Q: A lone phenylalanine sits among the charged and aliphatic side chains of a mostly helical site on the target, a DUF1059 domain-containing protein from Hyphomicrobiales.

The target sequence is: MREEKRMYELDCAGVIPGCARVIRADTESEVFSRAVMQARRMGYDRLPAAMLDRFRENMTEVSERSIQAAG

The starting minibinder is: SEIDTWSADDLLAVHKTVFNELINRGVISKPRHRRLLRKGSRAFLRVARKARKGEISVAAARRSFKRLRALIKKLVANE

Here is the predicted structure of the unmutated complex.
Amino acid sequence: MREEKRMYELDCAGVIPGCARVIRADTESEVFSRAVMQARRMGYDRLPAAMLDRFRENMTEVSERSIQAAG
Amino acid sequence: SEIDTWSADDLLAVHKTVFNELINRGVISKPRHRRLLRKGSRAFLRVARKARKGEISVAAARRSFKRLRALIKKLVANE
């Protein structure tokens, strides 16, 4: 039985206007931090509170199996 | 990781946003936890500002950022 590792994912497409990136990381905090960095790259000097809420609300937990991590 | 590509300016900007979110949204609300977060934040800021000035390596700032993220994870889990 292969070990299943929980990861966290944020699909930017409904969250950061104009962004099609899917962010995946081992912790919620890292996904959130990378989403903030992504918004910064898209030109947001100050992220709207609603956008930050959407980061938290749209972040999902996924398994390595569902992301097809065939190592 | 992606963090290993970030500049000192990136680390500072991301940290400010994350810190404000944790405090202002009440994600970290217990007084002891806020005290620990503020202490960790100050330690990171000192390192990241020095790295931005070129006084120490950006790698040191990235390590400090990663340690702060680990602290945040622990504090959130214990709220």

How should I read the comparisons between its variants?

A: All structures and binding effects here are predicted by computation, and none is measured. Each candidate is built from the running best and compared with it.

Q: How would p.Ala13Gln change the binder's engagement with the target?

A: Predicted engagement is about the same. Either side chain, on the binder's first helix, rests against target Arg40. Binder Asp9 gains a salt bridge to that arginine, without evident benefit.

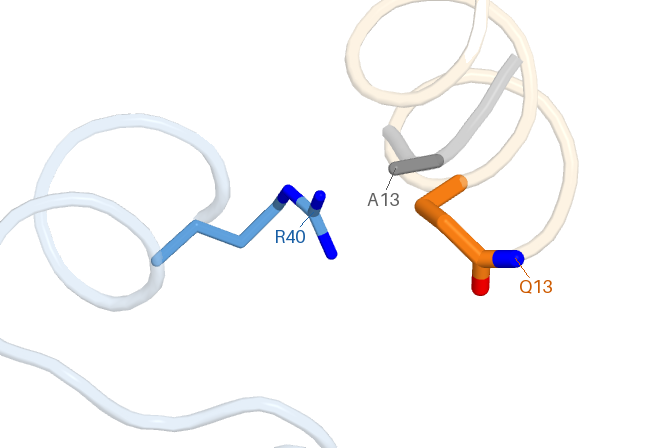
Edit p.Ala13Gln beside target Arg40, with the old side chain gray, the new one orange and target residues blue. In every panel, a dashed line is a polar contact in that particular model; some don't hold up in repeat predictions, and the text doesn't count them.

Q: Does p.Asp10Glu hurt or help binding?

A: It is predicted to hurt. This first-helix residue still touches target Met37, but the longer acid moves its salt bridge from Arg40 to Arg41, perhaps a less favorable pairing.

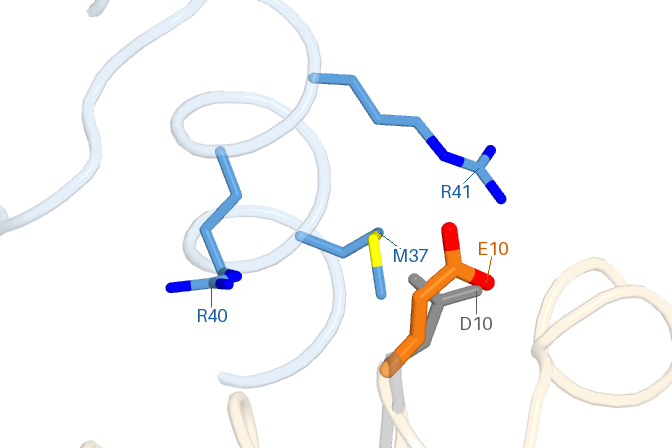
Edit p.Asp10Glu with target Met37, Arg40 and Arg41.

Q: Does p.Glu2Tyr/p.Lys73Asp weaken binding?

A: No, modelled binding strengthens, and this becomes the running best. In the binder's opening loop, Tyr2 gives up salt bridges to target Arg21 and Arg34 but still lies against Arg34. On the third helix, Asp73 keeps lysine's contact with target Thr27 and adds hydrogen bonds to Ser29 and the backbone of Glu28 and Ser29. These may outweigh repulsion from Glu28, though neither edit can be credited alone.

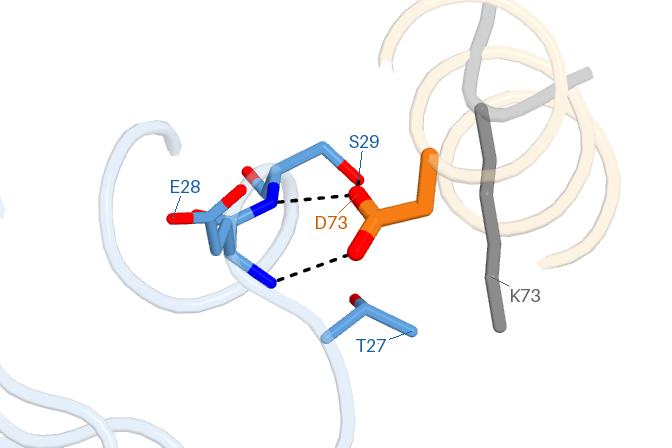
Edit p.Lys73Asp with target Thr27, Glu28 and Ser29.

Q: Any binding benefit from p.Val14Met/p.Phe65Gly?

A: None. It is a large predicted liability, with no reliable bound arrangement. Binder Val14 normally nestles against target Ser33, Val36 and Met37, while third-helix Phe65 touches Ser33. Methionine may crowd the site, or glycine may loosen its helix.

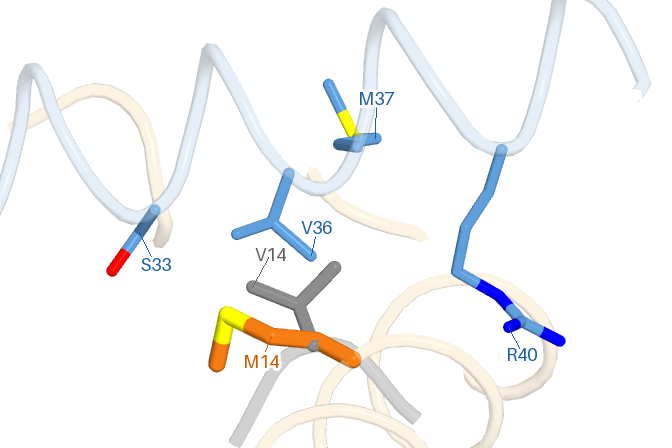
Edit p.Val14Met with target Ser33, Val36 and Met37.

Q: What would p.Val14Thr do to engagement?

A: It weakens predicted engagement. Threonine keeps target Ser33 and Val36 but loses Met37. It resembles valine in shape, so its hydroxyl probably suits this largely nonpolar patch poorly.

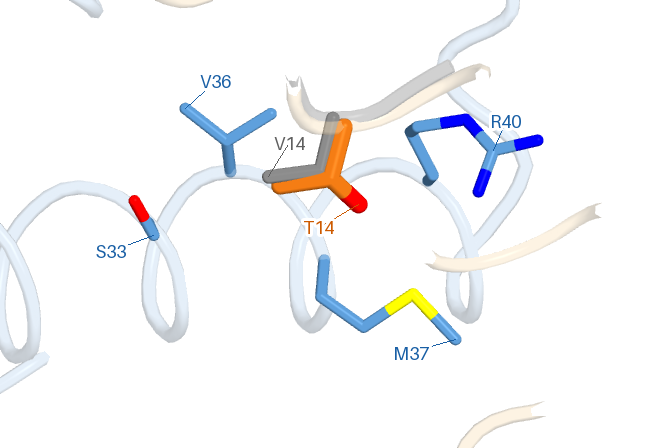
Edit p.Val14Thr with target Ser33, Val36 and Met37.

Q: Say whether p.Trp6Ile hurts or helps.

A: It hurts badly in the prediction. The binder's loop tryptophan spans target Arg34 and Met37, whereas isoleucine reaches only Met37, suggesting that the broad ring matters. Binder Arg69 also loses its hydrogen bond to target Ser33.

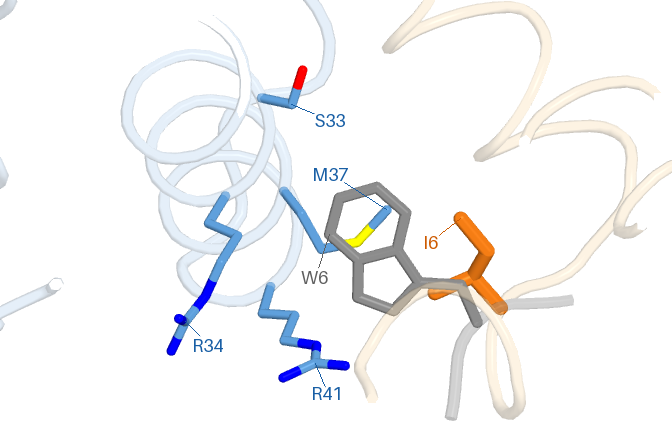
Edit p.Trp6Ile with target Arg34 and Met37.

Q: Does p.Thr17Met weaken binding?

A: Yes, computed binding falls sharply. This first-helix position keeps target Val36 but trades Leu52 for Leu47, and binder Glu21 loses its salt bridge to target Arg56. The longer side chain may displace its neighbors.

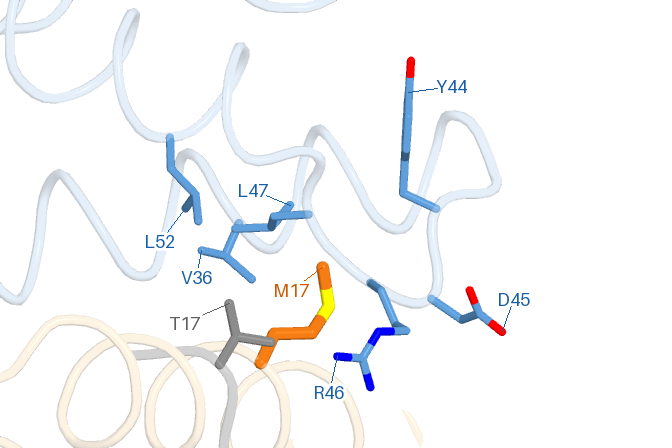
Edit p.Thr17Met with target Val36, Leu47 and Leu52.

Q: Any benefit from p.Ala13Glu?

A: No predicted benefit, and no harm. Like alanine, glutamate leans on target Arg40, forming no salt bridge despite their opposite charges.

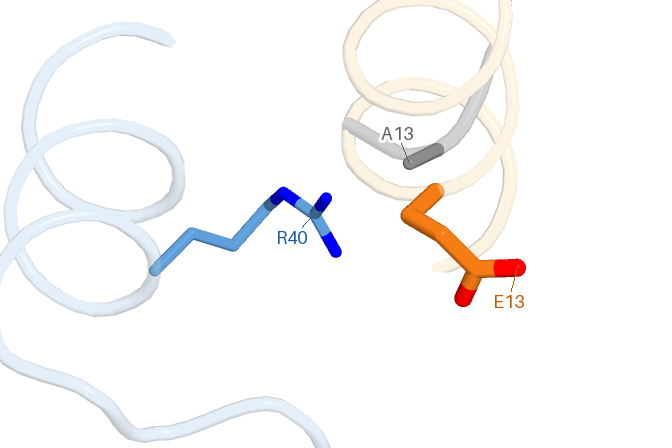
Edit p.Ala13Glu with target Arg40.

Q: How would p.Arg25Glu change engagement?

A: Modelled engagement hardly changes. On the first helix, arginine pairs with target Asp53 but sits near the positive Arg56. Glutamate reverses this, pairing with Arg56 beside the negative Asp53, so the trade plausibly evens out.

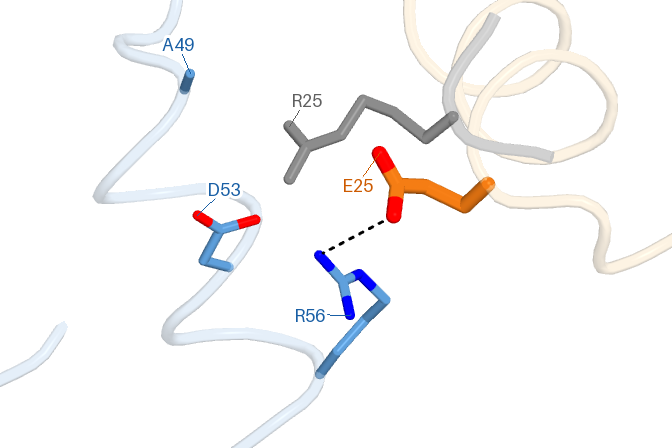
Edit p.Arg25Glu with target Asp53 and Arg56.

Q: Does p.Val14Asn/p.Arg25Tyr help or hurt?

A: It is predicted to hurt greatly, and the binder cannot be placed with confidence. Asparagine brings a polar amide where valine meets target Val36 and Met37, and tyrosine removes the charge that pairs with Asp53. Either could contribute.

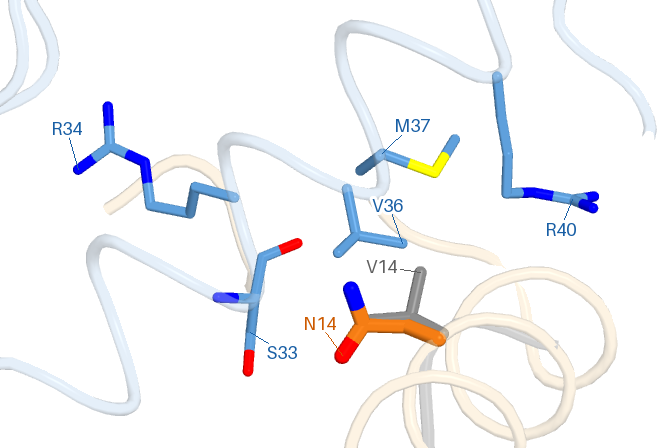
Edit p.Val14Asn, overlaid on the earlier design's pose, with target Ser33, Val36 and Met37.

Q: Is binding weaker with p.Ser1Glu?

A: Yes, it is expected to be. The binder's first residue exchanges hydrogen bonds with target Arg34 and Arg41 for a salt bridge to Arg21, which apparently does not make up for them.

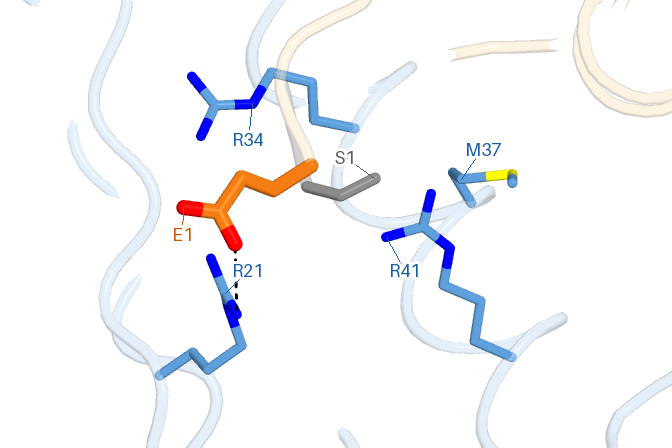
Edit p.Ser1Glu with target Arg21, Arg34 and Arg41.

Q: Anything to gain from p.Val14Leu/p.Glu21Arg?

A: Nothing. The predicted loss is large, and no dependable pose emerges. Leucine may be too bulky for valine's place against target Val36 and Met37, while arginine reverses the charge that pairs with target Arg56. Their effects cannot be separated.

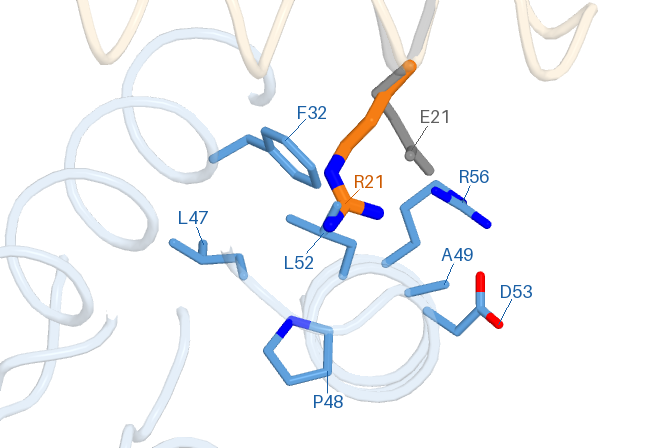
Edit p.Glu21Arg, overlaid on the earlier design's pose, with target Phe32, Asp53 and Arg56.

Q: How would p.Glu21Tyr affect engagement?

A: It strengthens predicted engagement and joins the running best. Glutamate, on the first helix, touches target Phe32 and Leu52 and pairs with Arg56, but lies near the negative Asp53. Tyrosine fits against all of them and hydrogen-bonds to Asp53. Broader packing and relief of repulsion probably repay the lost salt bridge.

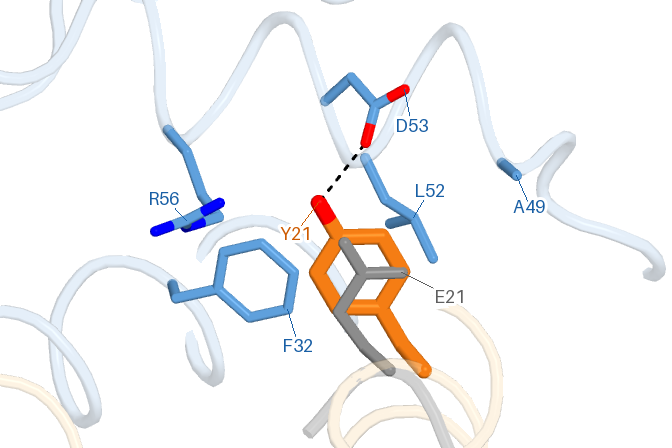
Edit p.Glu21Tyr with target Phe32, Leu52, Asp53 and Arg56.

Q: Does p.Asp73Glu hurt or help?

A: Neither, by prediction. The longer acid loses a hydrogen bond to target Ser29 but keeps those to the backbone of Glu28 and Ser29, which may matter more.

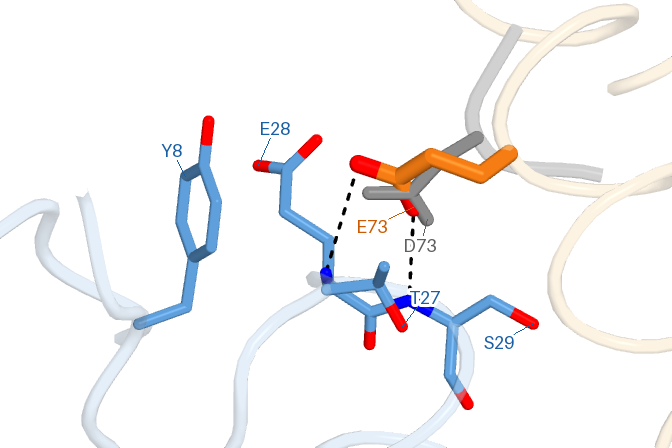
Edit p.Asp73Glu with target Thr27, Glu28 and Ser29.

Q: Does p.Arg25Met/p.Asp73Val weaken binding?

A: Yes, severely in the model, leaving the binder's placement uncertain. Methionine cannot form arginine's salt bridge to target Asp53, and valine's side chain cannot hydrogen-bond to Glu28 or Ser29. Neither takes the blame alone.

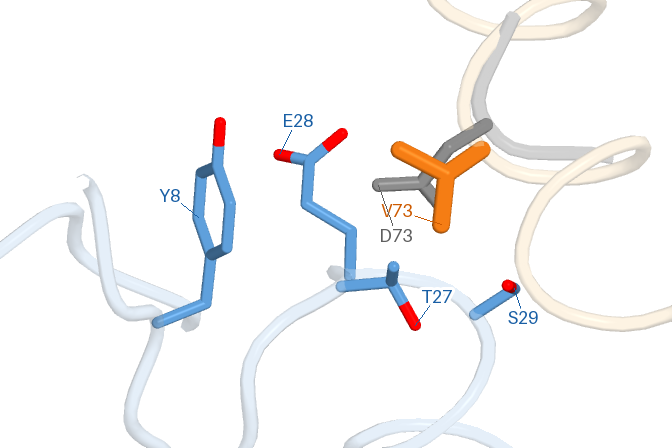
Edit p.Asp73Val, overlaid on the earlier design's pose, with target Thr27, Glu28 and Ser29.

Q: Any benefit from p.Thr5Ser?

A: Neither benefit nor harm is expected. With or without the methyl group, this loop residue only grazes target Arg41.

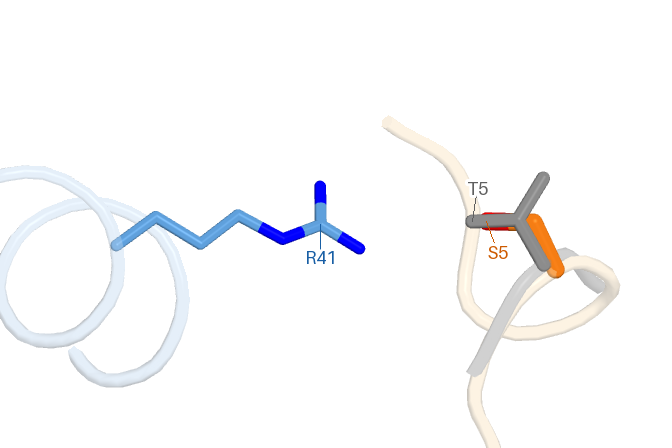
Edit p.Thr5Ser with target Arg41.

Q: How would p.Tyr21Arg change engagement?

A: Predicted engagement is far weaker. Arginine keeps target Phe32 and Leu52 and forms a salt bridge to Asp53, but both it and binder Val27 lose contact with target Arg56. A positive charge may be unwelcome so near that arginine.

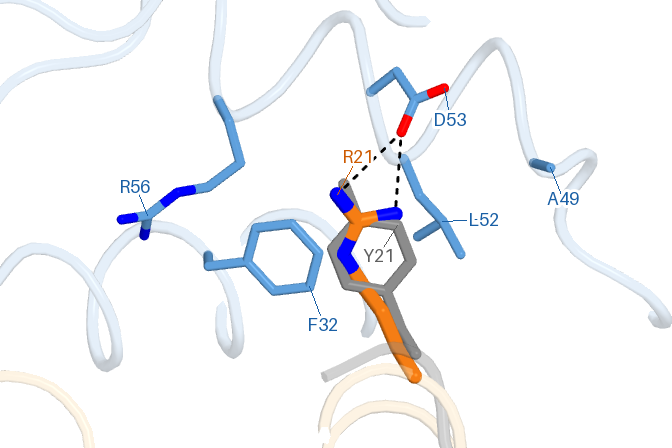
Edit p.Tyr21Arg with target Phe32, Leu52, Asp53 and Arg56.

Q: Say whether p.Arg69Asn hurts or helps.

A: It helps predicted binding and enters the running best. On the third helix, asparagine retains the packing and backbone hydrogen bond with target Ser29 but gives up Glu30 and Ser33. Meanwhile, binder Trp6 reaches target Ser33, and binder Ser1 hydrogen-bonds to target Arg41. The smaller residue may let the interface settle, though the contacts do not clearly explain the gain.

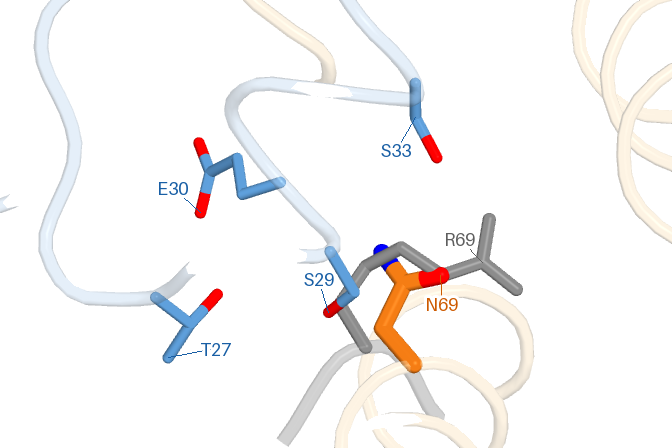
Edit p.Arg69Asn with target Ser29, Glu30 and Ser33.

Q: Does p.Phe65Met weaken binding?

A: No, computed binding looks unaffected. Phenylalanine touches target Ser33 and methionine makes no lasting contact, so that touch seems dispensable.

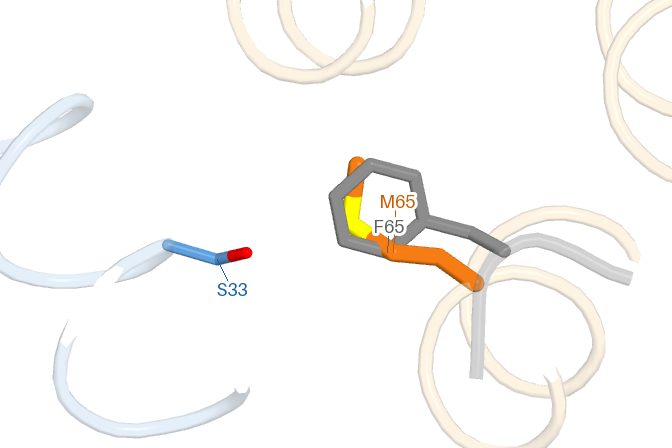
Edit p.Phe65Met with target Ser33.

Q: Which candidate ranks best overall?

A: The one carrying p.Glu2Tyr/p.Glu21Tyr/p.Arg69Asn/p.Lys73Asp, which is predicted to bind far better than the start and has a confidently modelled interface.

Its sequence is: SYIDTWSADDLLAVHKTVFNYLINRGVISKPRHRRLLRKGSRAFLRVARKARKGEISVAAARRSFKRLNALIDKLVANE

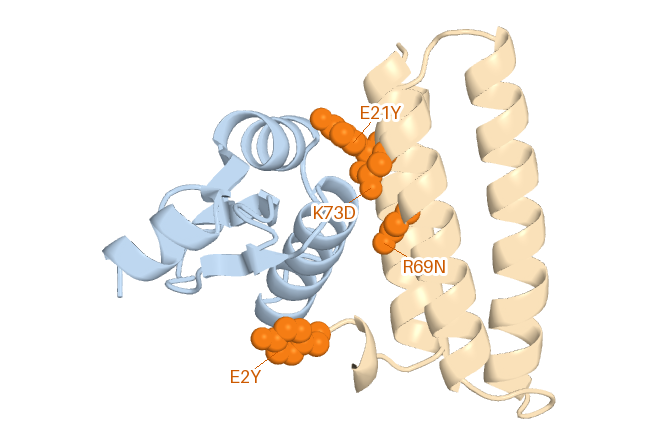
The whole final complex, with the target pale blue, the binder pale orange and side chains that differ from the start as orange spheres.

Q: What does this target want from a binder?

A: Along the binder's first helix, the predictions favor compact residues facing target Val36: nonpolar Val14, which also meets Met37, and Thr17. They favor a neutral, hydrogen-bonding aromatic at binder position 21, against target Phe32, Leu52, Asp53 and Arg56. Near the binder's beginning, they prefer Ser1, the broad Trp6 ring and the short acid Asp10. On its third helix, they favor Asn69 and either acid at 73, hydrogen-bonding around target Ser29.

Binder positions 5, 13, 25 and 65 tolerate the single edits tried. The predictions argue against a polar residue at 14, methionine at 17, arginine at 21 and isoleucine at 6, and every candidate that replaces Val14 fares worse.